Fitting a nanobody to an oily, acidic site on an RNA polymerase alpha domain protein

A surface that mixes oily side chains with acidic ones poses a chemical problem: a binder has to cover the first without stranding the second away from water. Our target, an RNA polymerase alpha subunit C-terminal domain-containing protein from Bacteroidota, offers such a site. All structures and binding effects here are computational estimates, and only experiments could confirm them.

Target sequence: MIMNKQAQTHPIATLETTVEFREACRKHGFETFEELLEIQSEDLTGKYCFSMHNLMEFVEIARKLGLEDEIKEGDWW

Starting nanobody: EVQLVESGGGLVQPGGSLRLSCAASGRTESIIIMGWFRQAPGQEREFVALIDTRTGNKDYSDSAKGRFTISRDNAKNTVYLQMNSLKPEDTGVYFCAALAYSGYWYAYWGQGTQVTVSS

Computed backbone of the complex, before any changes:
């Protein structure tokens, strides 16, 4: 899925995050928070090897930015 | 709604042990991840241990590995943190946390229980 260039983006480098979270993003070349929002949440911990701690931080950052409704659902249920 | 209640904190000497408990109530079937964070005065809250409620997979911070054990009981509504070989740097307020989905994503936090490691 191609990132929507019309949406305002949030560079990860500008966000208040743990070092752990930034390293997880850097490992896979994620530069904006919106790139993470395009990925199904189950795939973050699976395919992209984000820790459970990374996933929790992702959710909390999304809520702080008012983007929690943009989180893609995984097959969690 | 999910409510989390911690217990088991206290004062202990270096090298001692404590066992923390976190009881979850409410819509507990929506919980995907549970575990523990801690916060010392003047410090940011830091990750300690998490457990995936579906698979039982566990994840620990570097400071917890080898000394702390997270577990969940058969009812899957309560998680425990067994803390062994405690050090003064383990002092802080320990918060239970849960990540849940029930039409929306939420992280829930308990009120915290104080752990003090001092001679």
């Amino acid at each position: 899925m191609i990132m929507n260039k019309q949406a305002q983006t949030h560079p990860i480098a500008t966000l208040e995050t743990t070092v752990e979270f930034r390293e997880a993003c850097r490992k896979h070349g994620f530069e904006t928070f919106e790139e993470l929002l395009e990925i199904q949440s189950e795939d973050l911990t699976g395919k992209y090897c984000f820790s459970m701690h990374n996933l929790m931080e992702f959710v909390e950052i999304a809520r702080k930015l008012g983007l929690e409704d943009e989180i893609k659902e995984g097959d969690w249920w | 709604e999910v409510q989390l209640v911690e217990s088991g904190g206290g004062l202990v000497q270096p090298g001692g042990s404590l066992r923390l408990s976190c009881a979850a109530s409410g819509r507990t079937e929506s919980i995907i991840i549970m575990g523990w964070f801690r916060q010392a005065p003047g410090q940011e809250r830091e990750f300690v241990a998490l457990i995936d409620t579906r698979t039982g997979n566990k994840d620990y911070s570097d400071s917890a590995k080898g000394r702390f054990t997270i577990s969940r009981d058969n009812a899957k509504n309560t998680v425990y943190l067994q803390m062994n070989s405690l050090k003064p740097e383990d002092t802080g307020v320990y918060f239970c946390a849960a990540l849940a989905y029930s039409g929306y994503w939420y992280a829930y936090w308990g009120q915290g229980t104080q752990v003090t490691v001092s001679s």

Numbering runs sequentially along each chain, without an antibody numbering scheme. At the start, binder Ile33, Phe37, Phe47, Leu50 and Leu99 cover a helical patch formed by target Met52, His53, Leu55, Met56 and Val59. Binder Ile32, Arg54, Tyr101 and Trp105 gather around the target's tail, which ends in Trp76 and Trp77. Each trial mutates the parent sequence, meaning the best nanobody so far.

Trial 1 combines E29F, D52N and Y104R, and the predicted binding outlook is neutral. In CDR3, Arg104 forms salt bridges with target Glu68 and Asp69, where tyrosine had no steady partner. Asn52 settles against target Met52, while position 29 stays out of contact. Binder Tyr106 and Ala107 lose their hold on target Arg63 and Glu60, which may offset the gains. The parent sequence stays.

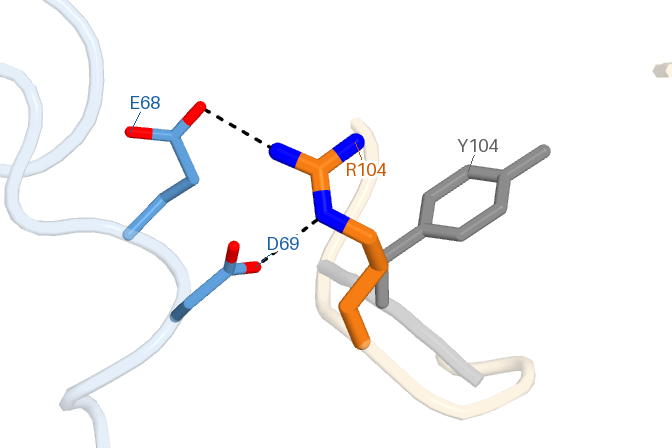
Y104R beside target Glu68 and Asp69, with the old side chain gray, the new one orange and target residues blue. In every panel, a dashed line is a polar contact in that particular model; the text counts only contacts that most of the models share.

Trial 2 tries I33D and D59Y. The short version: much worse predicted binding. No reliable pose emerges. Ile33 in CDR1 had rested on target Met52, and a carboxylate is probably a poor neighbor for methionine. Binder Asp59 only grazed the target, but its replacement could share the blame.

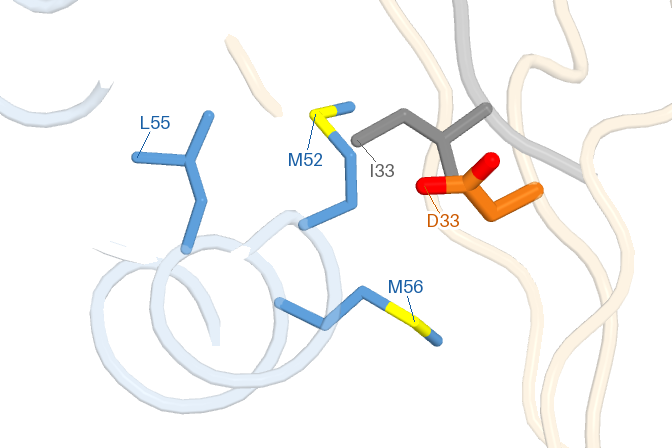
I33D with target Met52, Leu55 and Met56.

In trial 3, the I33L, I51F and A98I variant is predicted to associate about as readily as the parent sequence. Leu33 keeps target Met52 and adds Met56, while positions 51 and 98 offer little contact before or after. The pose shifts, and binder Tyr101 loses its hydrogen bond to target Glu73. Position 33 seems to tolerate another oily residue, but nothing is kept.

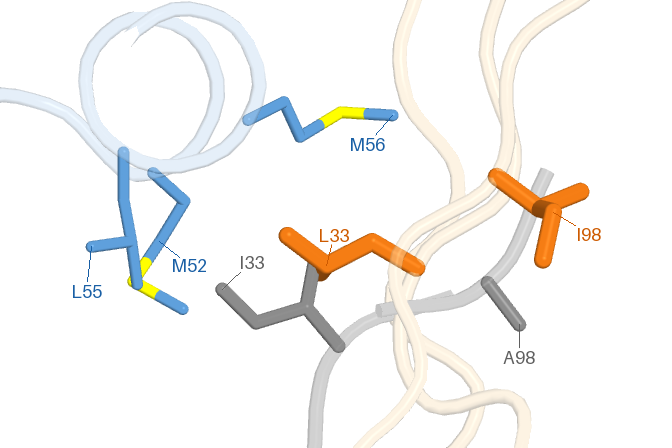
I33L and A98I near target Met52, Leu55 and Met56.

Trial 4 tests D52N and S102D on the target: a probable wash, as modelled. Position 52 in CDR2 just brushes target Met52 as either acid or amide, and position 102 has no steady partner either way. The parent sequence carries on.

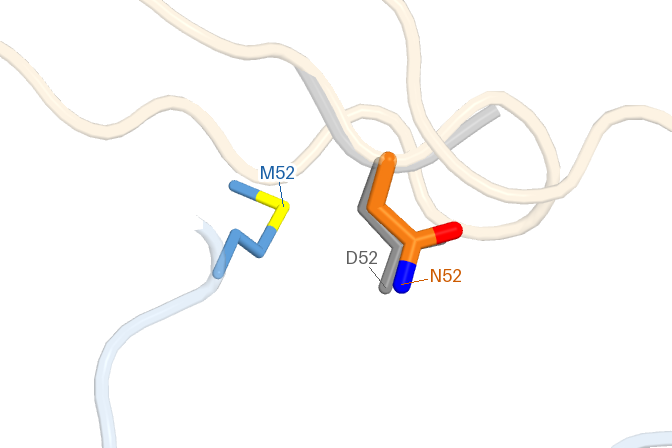
D52N next to target Met52.

For trial 5, R54Q with L99F, the computed outlook is strongly negative. Arg54 in CDR2 had lain against target Trp76, and Leu99 in CDR3 against Leu55, Met56 and Val59. The variant cannot be placed with confidence. Glutamine gives up the positive charge that suits an aromatic face, and phenylalanine may not fit leucine's space. Either could be responsible.

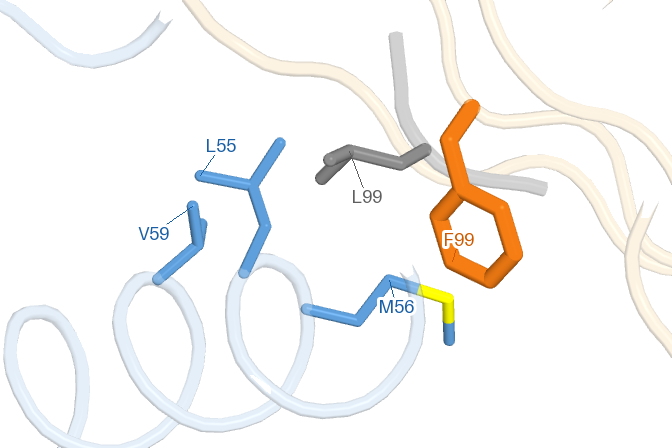
L99F with target Leu55, Met56 and Val59.

Trial 6 brings I33E, D52K and W105I. In short, binding is expected to be far worse. Again there is no dependable pose. Binder Trp105 had spanned target Ser41, Val59, Ile71 and Trp76, a lot of surface for isoleucine to cover. The variant also puts an acid at oily position 33 and reverses the charge at 52, so the causes cannot be separated.

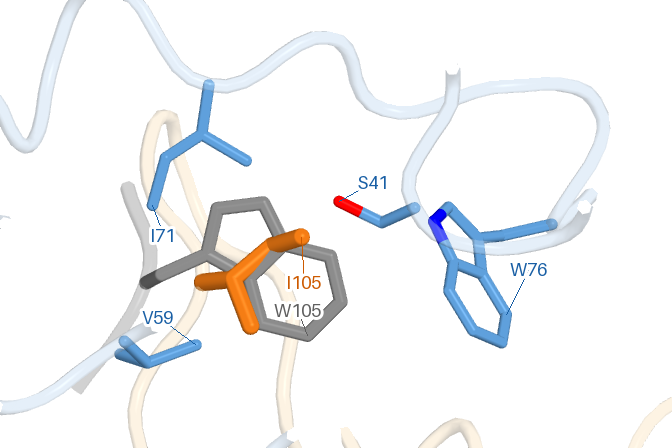
W105I among target Ser41, Val59, Ile71 and Trp76.

With I51L and Y101F, trial 7 is predicted to bind about as well as the parent sequence. Phe101 in CDR3 still lies against target Glu73 and Trp77 but lacks the hydroxyl that bonded to Glu73, suggesting that this bond is dispensable here. Position 51 remains peripheral, and neither mutation is adopted.

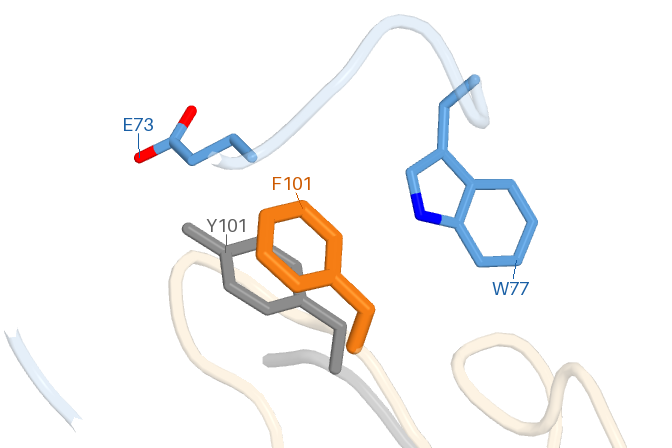
Y101F beside target Glu73 and Trp77.

Trial 8 puts R54L and N57I into CDR2: a probable severe impairment in computed binding. Binder Asn57 had only skimmed target Met52, whereas Arg54 leaned on Trp76, and the variant finds no convincing pose. An oily side chain may be no substitute for arginine beside this acidic tail, though Ile57 could also matter.

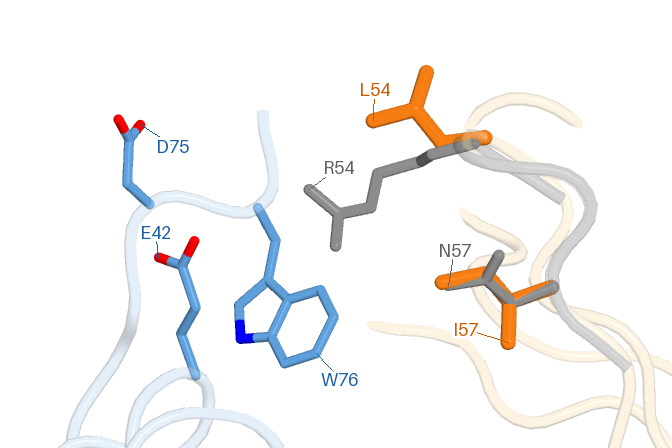
R54L and N57I laid onto the earlier design's pose, with target Glu42, Asp75 and Trp76.

Trial 9 pairs D52R with L99I, and its predicted outlook is sharply negative. No trustworthy complex forms. Isoleucine branches closer to the backbone than leucine, which may spoil the fit against target Leu55, Met56 and Val59. Alternatively, a long positive side chain may be unwelcome at position 52, close to target Met52.

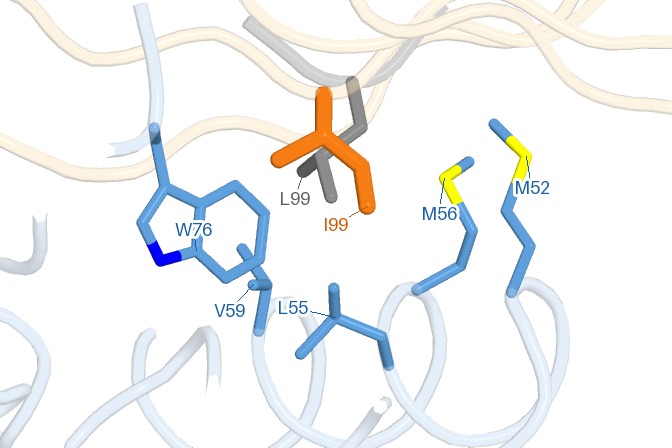
L99I with target Met52, Leu55, Met56, Val59 and Trp76.

Trial 10 makes I32V and Y101L. The short version: better predicted binding. Val32 in CDR1 touches both target Trp76 and Trp77, where isoleucine met only Trp76. Leu101 gives up the hydrogen bond to target Glu73 but keeps its packing and adds Trp76. Binder Trp105 gains a hydrogen bond to target Ser41 and contact with Leu55. The smaller side chains may let the tryptophan pair nestle closer, and both join the parent sequence.

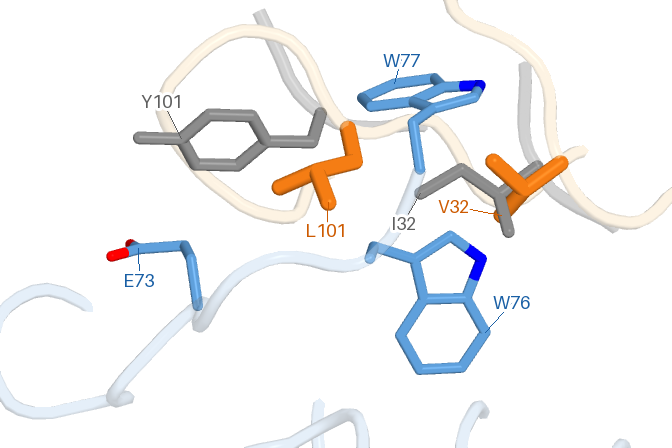
Y101L and I32V around target Glu73, Trp76 and Trp77.

In trial 11, the N57D, L101Y and Y104I variant is expected to associate far less readily than the parent sequence. Tyr101 touches target Glu73 but loses both tryptophans. Ile104 meets target Asp69 with nothing to balance its charge, and Asp57 adds negative charge near an acidic target while hardly touching it. Any of these might contribute.

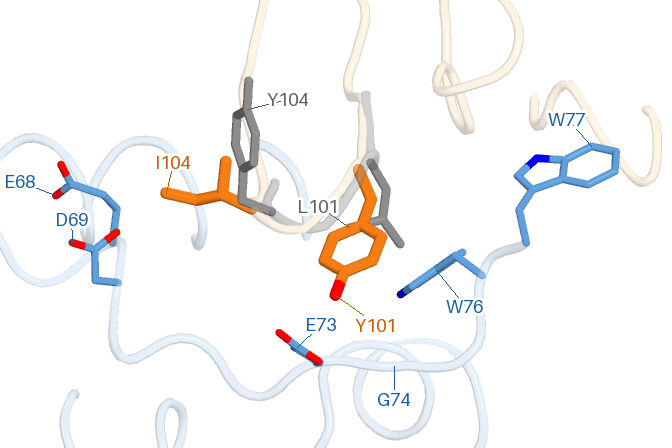
L101Y and Y104I with target Glu68, Asp69, Glu73, Trp76 and Trp77.

Trial 12 tests V32E, L50T and I51Y: probably a large impairment, as modelled. Glu32 loses the target tryptophans that valine touched. In CDR2, Thr50 keeps target His53 but no longer reaches Met52 or Met56, and Tyr51 finds no steady partner. A new salt bridge from binder Glu44 to target Arg22 apparently cannot repay the lost oily packing.

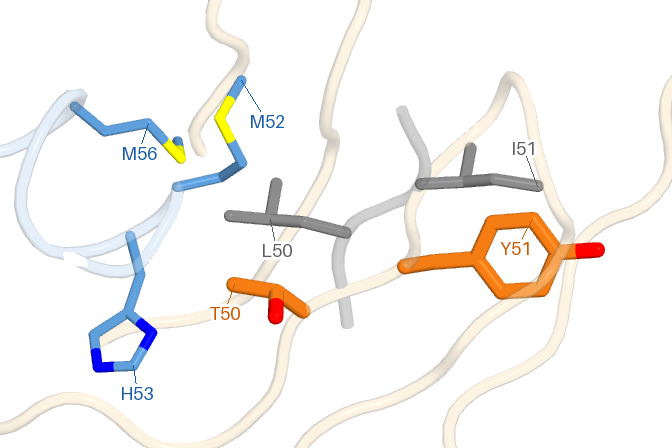
L50T and I51Y near target Met52, His53 and Met56.

For trial 13, Y104R with A107I, the computed outlook is positive. Arg104 forms salt bridges with target Glu68 and Asp69, replacing a tyrosine that just grazed Glu73. Also in CDR3, Ile107 reaches target Met56 and Val59, where alanine touched only Glu60. The same salt bridges brought no net gain in trial 1, so the added oily contact may matter, though neither mutation is tested alone. Both are carried forward.

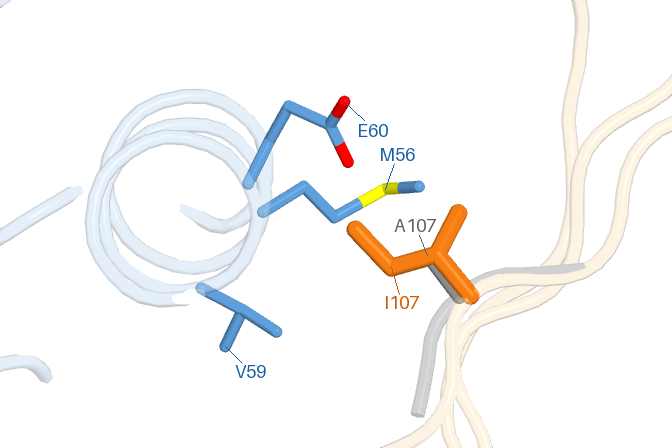
A107I against target Met56, Val59 and Glu60.

Trial 14 combines D52N and L101Y. In brief, predicted binding is worse. Tyr101 regains the hydrogen bond to target Glu73 and trades Trp76 for Trp77, while Asn52 makes only glancing contact. Binder Trp105 leaves target Ser41, and binder Arg54 moves its hydrogen bond from the backbone of Trp76 to that of Trp77. This rearrangement may cost more than it returns.

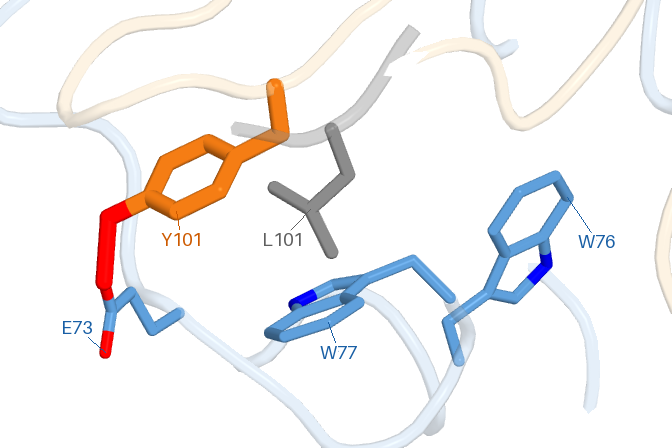
L101Y with target Glu73, Trp76 and Trp77.

With R54Y and R104Y, trial 15 is predicted to bind far less readily than the parent sequence. Tyr54 loses the arginine's contacts with both target tryptophans, including the backbone hydrogen bond to Trp76. Tyr104 gives up the salt bridges to target Glu68 and Asp69. Removing both positive charges probably suits this acidic surface poorly.

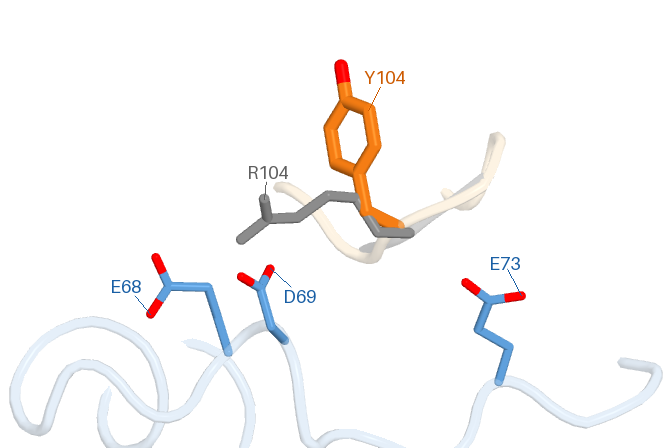
R104Y near target Glu68, Asp69 and Glu73.

Trial 16 tries E29F, L101Y and Y106T: a probable improvement in computed binding. Tyr101 hydrogen bonds to target Glu73 but lets go of Trp76, and binder Trp105 gains hydrogen bonds to the backbone of target Lys72 and Glu73. Position 29 only brushes target Trp77 and position 106 has no steady partner, before or after. The contacts do not fully explain why L101Y fares better in this company than in trials 11 and 14. All three mutations are kept.

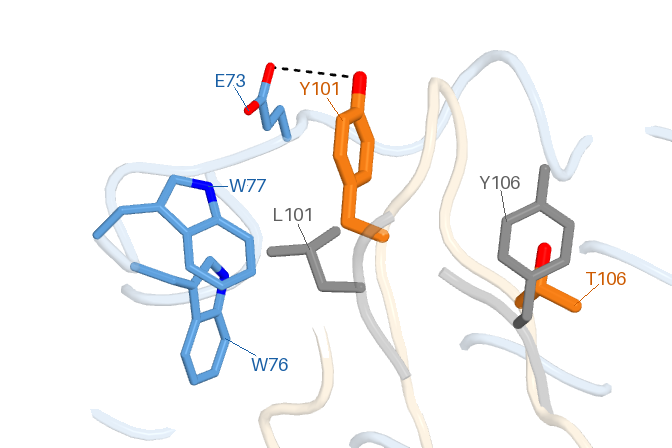
L101Y and Y106T with target Glu73, Trp76 and Trp77.

That variant is the best overall, with a confidently modelled interface and far better predicted binding than the start. It carries E29F, I32V, Y104R, Y106T and A107I, with position 101 back at tyrosine.

Final nanobody: EVQLVESGGGLVQPGGSLRLSCAASGRTFSIVIMGWFRQAPGQEREFVALIDTRTGNKDYSDSAKGRFTISRDNAKNTVYLQMNSLKPEDTGVYFCAALAYSGRWTIYWGQGTQVTVSS

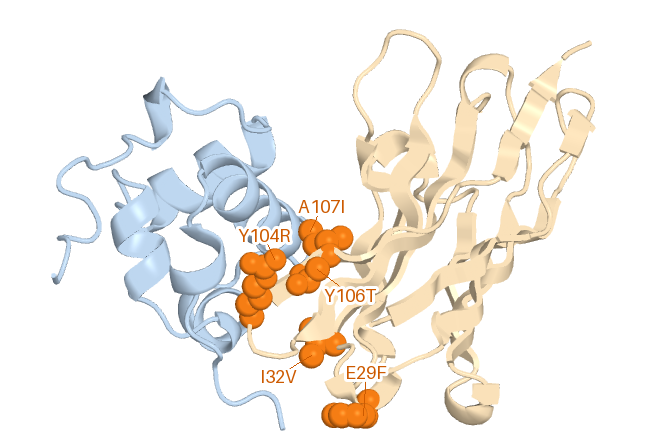
The final complex, with the target pale blue, the binder pale orange and side chains that differ from the start as orange spheres.

So what does this target want? Because mutations always came in groups, the lessons for single positions are inferences. Over the target's patch from Met52 to Val59, the predictions favor oily binder residues: isoleucine or leucine at 33, leucine at 50 and 99, and isoleucine at 107, backed by framework Phe37 and Phe47. Around the target's tail, they favor a small oily residue at binder position 32, arginine at 54, and tryptophan at 105 for both packing and hydrogen bonds. Binder Arg104 complements target Glu68 and Asp69, while position 101 can take tyrosine, phenylalanine or leucine, depending on the surrounding sequence.

The predictions argue against acids at binder positions 32 and 33, a small polar residue at 50, lysine or arginine at 52, and replacing Arg54, Leu99 or Trp105. They favor pairing the target's charges while keeping its oily surfaces covered.